Reading an antibody interface with bacterial thioredoxin

The starting design is an antibody Fv directed at bacterial thioredoxin.

Target: MSKVQHLDEAGLTQALAAHELILLAFWAPWCGPCQAFAPVFAEIADDYDEVLFGKVNVDAEPGLAAQFAVRSIPLVMAIREGVVLYAQPGGVSASALRELLAHVQAVDMQEVRAALAAEKDEPDV

Starting design: VH: EVQLVESGGGLVQPGGSLRLSCAASGFFGYLPYMHWVRQSPGKGLEWVARIRPSEGTTRYADSVKGRFTISADTSKNTAYLQMNSLRAEDTAIYYCSRGDFSTPSTLSYWGQGTLVTVSS VL: DIQMTQSPILLSASVGDRVTITCRASQDIKKYVAWYQQRTNGSPRLLIYSSSKLQSGVPSRFSGSRSGTDFTLTISSLQPEDEADYYCQQYYGSRWTFGAGTKVEIK

Structure prediction before any mutation:
């Protein structure tokens, strides 16, 4: 069975609770570029045991697509410790996906949480 | 690797307007700010403005508030600085800068700068 | 706005010397200070963030420290390529500010 999981809302909630790092691909059956990206996503998933690779069908899960403000597909999203660290449309090469994962795994989450806290402190008057 | 390229600098009369662009390429995070920082000839650095493209929230230095507007187009990975009511003291090299995945609030990447000259 | 008072303005030293640059914040800003290097005709380069964390690719002779509202950049053994302007910057408040800068010259 492929290591790529097909996620609905409940599945994503469970994945966020069980995994520190999640990589998502938002897709639809009518999306040609999504079909071209699917084998790359699946190939890389086999190399990263501690990362959950999930696919979200935007036609089947319009609530998730809306929640994450998905406007264009394919969209690659990385979530670490419940924080979105990467969200860009377009499929990527296998080497680019490995580079993305290296960046996401190297993140200083203390700095990320500080940046999020600072954003909430004061509106610009 | 992240690269930033500024454009749109030039000579403009006092009271005029100019729009700067900062095109980003490479992998950059969802949370980092895009910044404009300026440097007058032979002088130090002055932070001008920032935007978090993921949320659209902005902040400005007092010296430019009400005259300059920072914006972003996430589909093009580009930030802009609209500069209105320009004054001689706005003459500077304008750098764009961006945070890193690891340090979204710092000025981790810098462009080469674009010169803005405000003179009669 | 939070002011960052940087000293000295000018520092002249020999290769191999230990160099120390200071910034004082006008209020408590916790650890949220960064240090930048700008060589002649170059763009600024991030050296230190969070007061003491070394940016990737920056030589280990650079270090940062904090004591209350006083922040220090140290170059443990000055090299010829370290001749540059150095700036501290706070990123704690809603609007960010730089120190006035320190020019480091090699004798």
């Amino acid at each position: 069975m492929s290591k790529v999981q097909h996620l609905d809302e409940a599945g994503l909630t469970q994945a966020l609770a069980a995994h520190e790092l999640i990589l998502l691909a938002f897709w639809a059956p009518w999306c040609g570029p999504c079909q071209a990206f699917a084998p790359v996503f699946a190939e890389i998933a086999d190399d990263y045991d501690e990362v959950l690779f999930g696919k979200v069908n935007v036609d089947a899960e319009p609530g998730l697509a809306a929640q994450f403000a998905v406007r264009s597909i394919p969209l690659v999203m990385a979530i670490r410790e419940g924080v979105v660290l990467y969200a860009q449309p377009g499929g990527v090469s296998a080497s680019a996906l490995r580079e993305l994962l290296a960046h996401v795994q190297a993140v200083d989450m203390q700095e990320v949480r500080a940046a999020l806290a600072a954003e909430k402190d004061e509106p610009d008057v | 690797e992240v690269q930033l390229v500024e454009s749109g600098g030039g000579l403009v009369q006092p009271g005029g307007s100019l729009r700067l662009s900062c095109a980003a390429s490479g992998f950059f995070g969802y949370l980092p700010y895009m910044h404009w920082v300026r440097q007058s000839p032979g002088k130090g650095l002055e932070w001008v403005a920032r935007i978090r493209p993921s949320e659209g929230t902005t902040r400005y230095a007092d010296s430019v508030k009400g005259r300059f507007t920072i914006s972003a187009d996430t589909s093009k990975n580009t930030a802009y600085l609209q500069m209105n009511s320009l004054r001689a003291e706005d003459t500077a090299i304008y750098y764009c800068s961006r945070g890193d995945f690891s340090t979204p609030s710092t000025l981790s990447y810098w462009g080469q700068g674009t010169l803005v000259t405000v003179s009669s | 706005d939070i002011q960052m008072t940087q000293s000295p303005i000018l520092l002249s030293a020999s290769v191999g010397d230990r160099v120390t640059i200071t910034c004082r914040a006008s209020q408590d800003i916790k650890k949220y200070v960064a240090w930048y290097q700008q060589r002649t005709n170059g763009s600024p380069r991030l050296l230190i963030y969070s007061s003491s964390k070394l940016q990737s690719g920056v030589p280990s002779r650079f270090s940062g420290s904090r004591s209350g509202t006083d922040f220090t950049l140290t170059i443990s053994s000055l090299q010829p390529e370290d001749e540059a302007d150095y700036y501290c910057q706070q990123y704690y408040g809603s609007r960010w500010t730089f120190g006035a800068g320190t020019k480091v010259e090699i004798k």

Numbering is sequential along each chain. Heavy-chain F27, Y30 and F101 cover a largely hydrophobic patch formed by the target's V84–A87 strand and the helix around L100. Heavy-chain Y33, R52 and T57 meet target E119, while the light chain lies along target D108–A114. All structures here are model-generated, and their binding effects are predicted rather than measured.

1. Problem: After light-chain V to L at position 33, does predicted binding go down? Solution: No, it stays about level. Neither side chain at this CDR-L1 position keeps contact with the target. The starting sequence remains the working design, on which the next mutant is built.

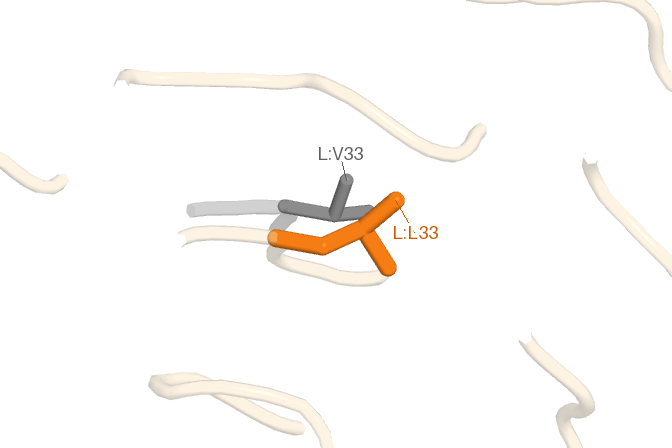
Light-chain V to L at position 33, old side chain gray and new orange, with no target residue (blue in close-ups) near enough to draw. In every panel, a dashed line is a polar contact in that particular model; the text follows the consensus of the predictions, so the two can differ.

2. Problem: Do heavy-chain F to R at position 101, light-chain K to Y at position 53 and light-chain R to L at position 95 reduce the modelled hold? Solution: Yes, greatly, and the mutant cannot be placed reliably. Heavy-chain F101, in CDR-H3, normally nestles among target Y86, L100, H103, V104 and V107, where a charge probably fits poorly. Light-chain K53 forms a salt bridge with target D108, while R95 has no steady partner. No single replacement can be blamed.

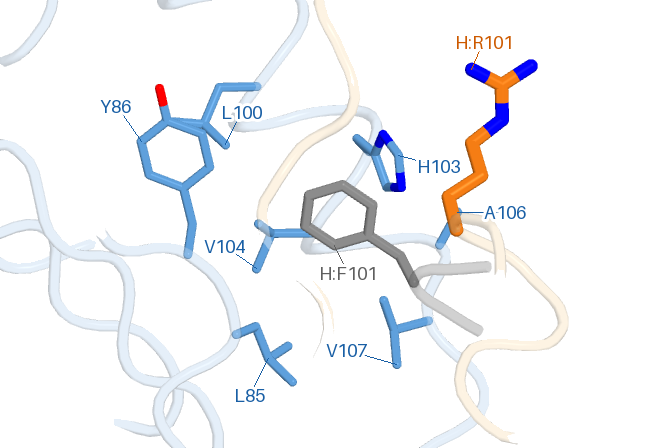
Heavy-chain F to R at position 101, with target Y86, L100, H103 and V107.

3. Problem: Do heavy-chain F to T at position 27, Y to F at position 30 and T to S at position 57 make a better or a worse binder? Solution: A worse one is predicted, and its pose is uncertain. In the working design, F27 lies against target Y86, A96, E99 and L100, Y30 follows the strand, and T57 hydrogen-bonds to target E119. Each replacement trims a contacting side chain, so any might contribute.

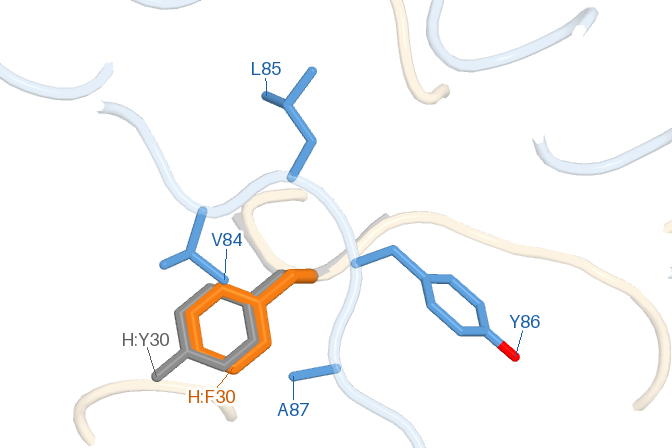
Heavy-chain Y to F at position 30, with target V84–A87.

4. Problem: Is heavy-chain Y to F at position 33, together with F to Y at position 101, better, worse or a tie? Solution: Far worse in the prediction, with no dependable pose. The first replacement removes the hydroxyl available to bond with target E119. The second adds one in mostly nonpolar surroundings. Either could be costly.

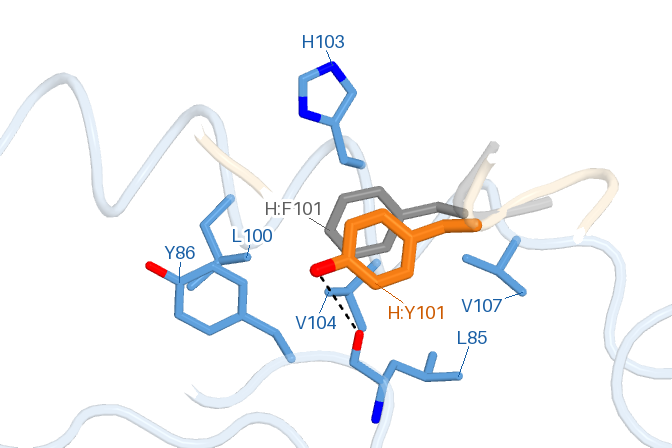
Heavy-chain F to Y at position 101, with target Y86, L100, H103 and V107.

5. Problem: Is heavy-chain F to S at position 28 worth pursuing? Solution: No, it is predicted to bind far worse. F28 only grazes target Y86 and Q88, so contacts do not explain why the mutant lacks a reliable placement. Perhaps a hydrophobic side chain here helps shape CDR-H1.

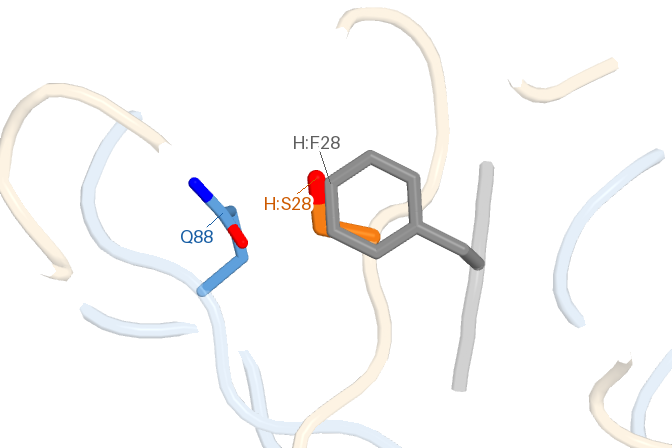
Heavy-chain F to S at position 28, with target Q88.

6. Problem: Is heavy-chain F to T at position 101 deleterious to predicted binding? Solution: Yes, severely, and the model settles on no trustworthy pose. This mutant isolates position 101. Small, polar threonine probably cannot span the space between the target's strand and helix as the phenyl ring does.

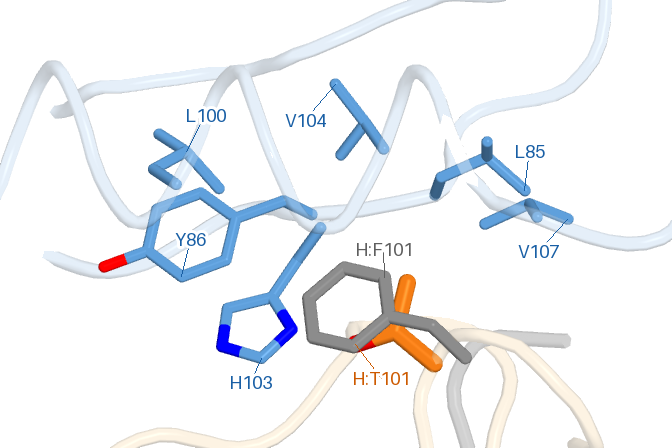
Heavy-chain F to T at position 101, with target Y86, L100, H103 and V107.

7. Problem: After heavy-chain S to N at position 108 and light-chain Y to R at position 92, does predicted binding go down? Solution: No, it goes up. Light-chain Y92 has no steady contact, whereas R92 reaches from CDR-L3 to target D121, forming a salt bridge and a hydrogen bond to its backbone. Heavy-chain position 108 has no lasting partner before or after. Elsewhere, heavy-chain R50 pairs with target E122, and heavy-chain E55 no longer crowds the like-charged target E119. Positive charge plausibly suits this acidic stretch, though neither replacement is tested alone. Both enter the working design.

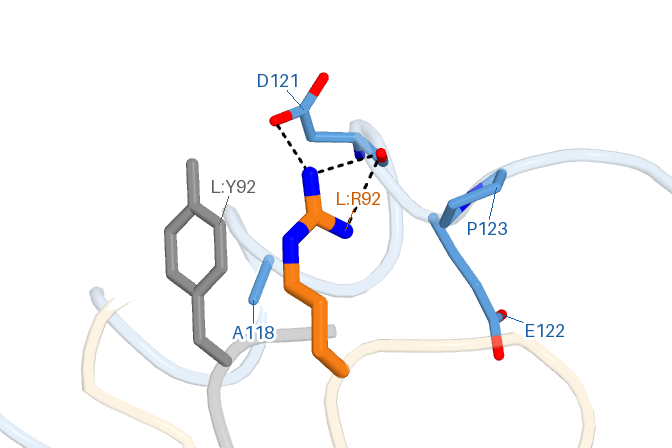
Light-chain Y to R at position 92, with target A118, D121, E122 and P123.

8. Problem: Does heavy-chain Y to E at position 30 reduce the modelled hold? Solution: Yes, sharply. E30 keeps the backbone hydrogen bond with target L85 but loses tyrosine's contact with V84, and neighbouring heavy-chain F28 loses target Q88. A carboxylate seems a poor substitute for a ring along this hydrophobic strand, even with an added hydrogen bond to the backbone of target A87.

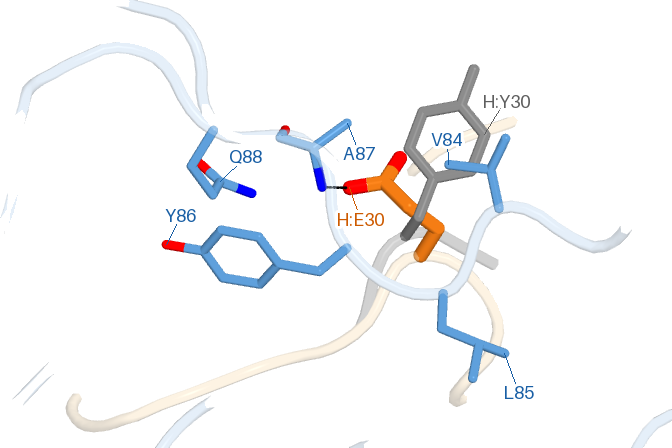
Heavy-chain Y to E at position 30, with target V84–Q88.

9. Problem: Do heavy-chain F to N at position 28, S to R at position 102 and P to V at position 104 make a better or a worse binder? Solution: A much worse one is expected, with its placement unresolved. In the working design, these residues touch target Q88, D108 and A115, respectively. Polar N28 echoes the earlier serine, while bulky arginine or the loss of rigid proline might disturb CDR-H3. Their effects cannot be separated.

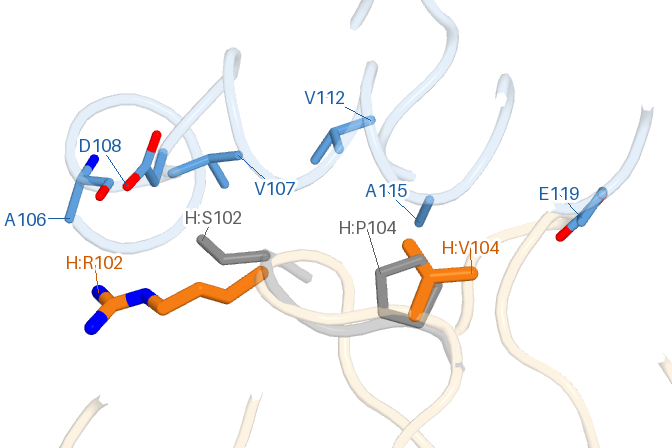
Heavy-chain S to R at position 102 and P to V at position 104, laid onto the working design's pose, with target D108, V112 and A115.

10. Problem: Is heavy-chain L to I at position 31, together with S to A at position 102, better, worse or a tie? Solution: Far worse, as computed. I31 touches target V112 instead of L116. A102 makes a backbone hydrogen bond with target D108 but lacks serine's hydroxyl and its close fit there. Either small change may shift the loops.

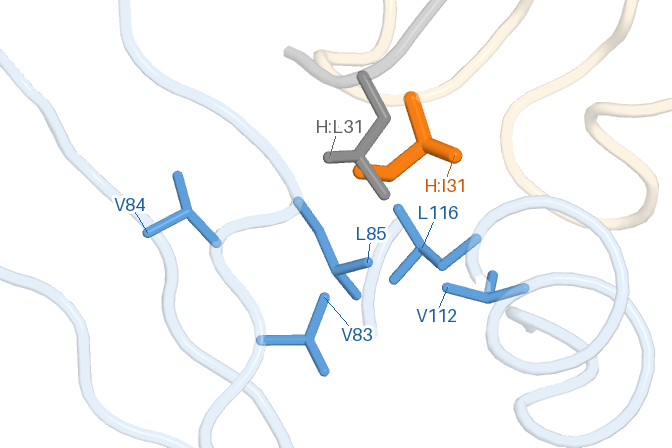
Heavy-chain L to I at position 31, with target V84, V112 and L116.

11. Problem: Is heavy-chain F to I at position 28 worth pursuing? Solution: Yes, it is predicted to bind better and joins the working design. I28 keeps the backbone hydrogen bond to target Q88 but no longer rests against it, so contacts do not explain the gain. Compared with serine, it suggests that hydrophobic bulk matters here and a ring is unnecessary.

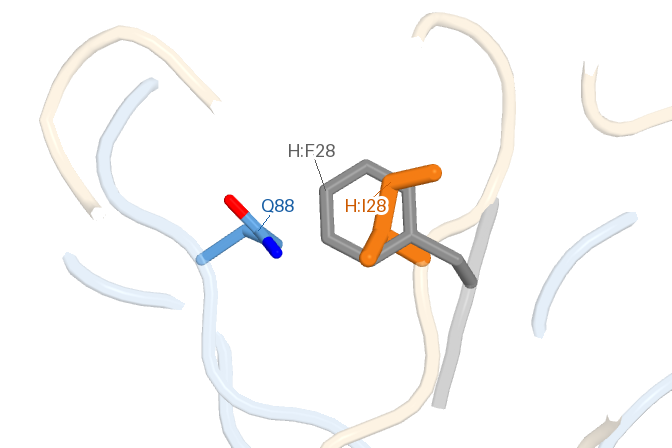
Heavy-chain F to I at position 28, with target Q88.

12. Problem: Is heavy-chain P to A at position 32 deleterious to predicted binding? Solution: No, it is advantageous and is carried forward. Neither residue steadily touches the target, so the effect is probably indirect, perhaps through a less constrained CDR-H1. Light-chain I2 now meets target P123 and light-chain K30 pairs with D121, although heavy-chain R50 loses its salt bridge to E122.

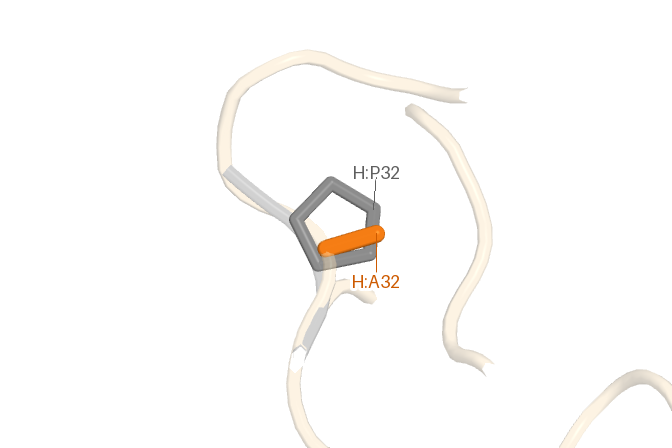
Heavy-chain P to A at position 32, with no target residue near enough to draw.

13. Problem: After heavy-chain F to T at position 27, does predicted binding go down? Solution: Yes, steeply. T27 still touches target Y86 and H103 but gives up A96, E99 and L100. The ring's reach across that helix appears important.

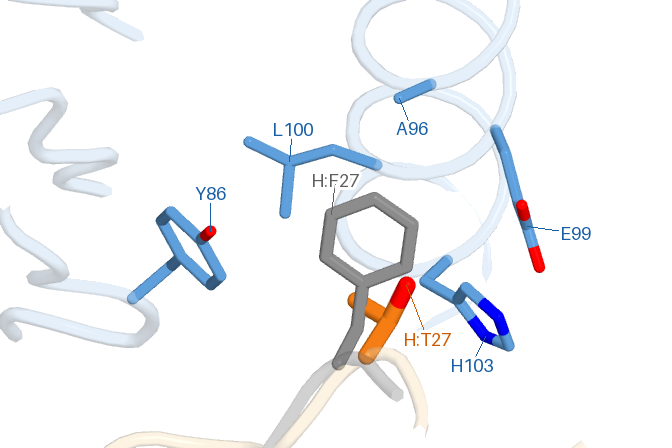
Heavy-chain F to T at position 27, with target Y86, A96, E99, L100 and H103.

14. Problem: Do heavy-chain I to L at position 28, heavy-chain R to K at position 52 and light-chain Y to W at position 32 reduce the modelled hold? Solution: No, it becomes firmer, and all three are kept. L28, like I28, only brushes the strand, and K52 preserves the salt bridge to target E119. The larger W32 covers target A114 as well as A118, and heavy-chain R59 gains a salt bridge to target E122. Broader helix coverage may help, but no replacement is isolated.

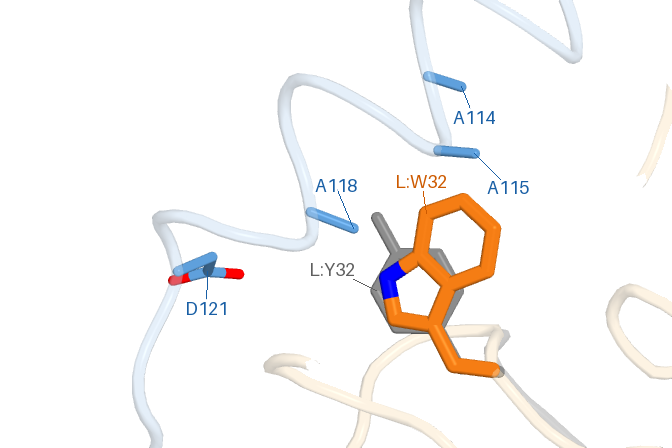
Light-chain Y to W at position 32, with target A114, A115, A118 and D121.

This mutant is the best overall and is predicted to bind far better than the start, with a confidently modelled interface. It carries heavy-chain L28, A32, K52 and N108, and light-chain W32 and R92.

Final design: VH: EVQLVESGGGLVQPGGSLRLSCAASGFLGYLAYMHWVRQSPGKGLEWVARIKPSEGTTRYADSVKGRFTISADTSKNTAYLQMNSLRAEDTAIYYCSRGDFSTPSTLNYWGQGTLVTVSS VL: DIQMTQSPILLSASVGDRVTITCRASQDIKKWVAWYQQRTNGSPRLLIYSSSKLQSGVPSRFSGSRSGTDFTLTISSLQPEDEADYYCQQYRGSRWTFGAGTKVEIK

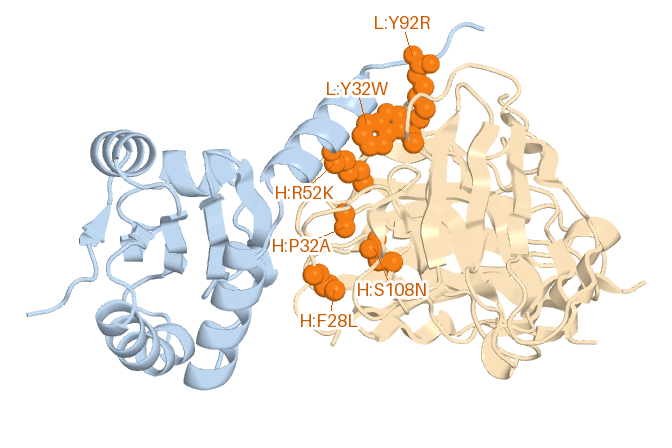
The final complex, target pale blue and binder pale orange, with side chains that differ from the start as orange spheres.

The predictions favor aromatic side chains at heavy-chain positions 27, 30 and 101, covering the hydrophobic patch around target Y86. Nearby, they favor aliphatic bulk at heavy-chain 28, alanine at 32, and leaving L31 and S102 together in place. With less certainty about individual contributions, they favor positive side chains at heavy-chain 52 and light-chain 92, facing target E119 and D121, and a broad ring at light-chain 32 over target A114 and A118. In the heavy chain, they argue against shrinking F27 or F101, placing an acid at position 30, or making position 28 small and polar.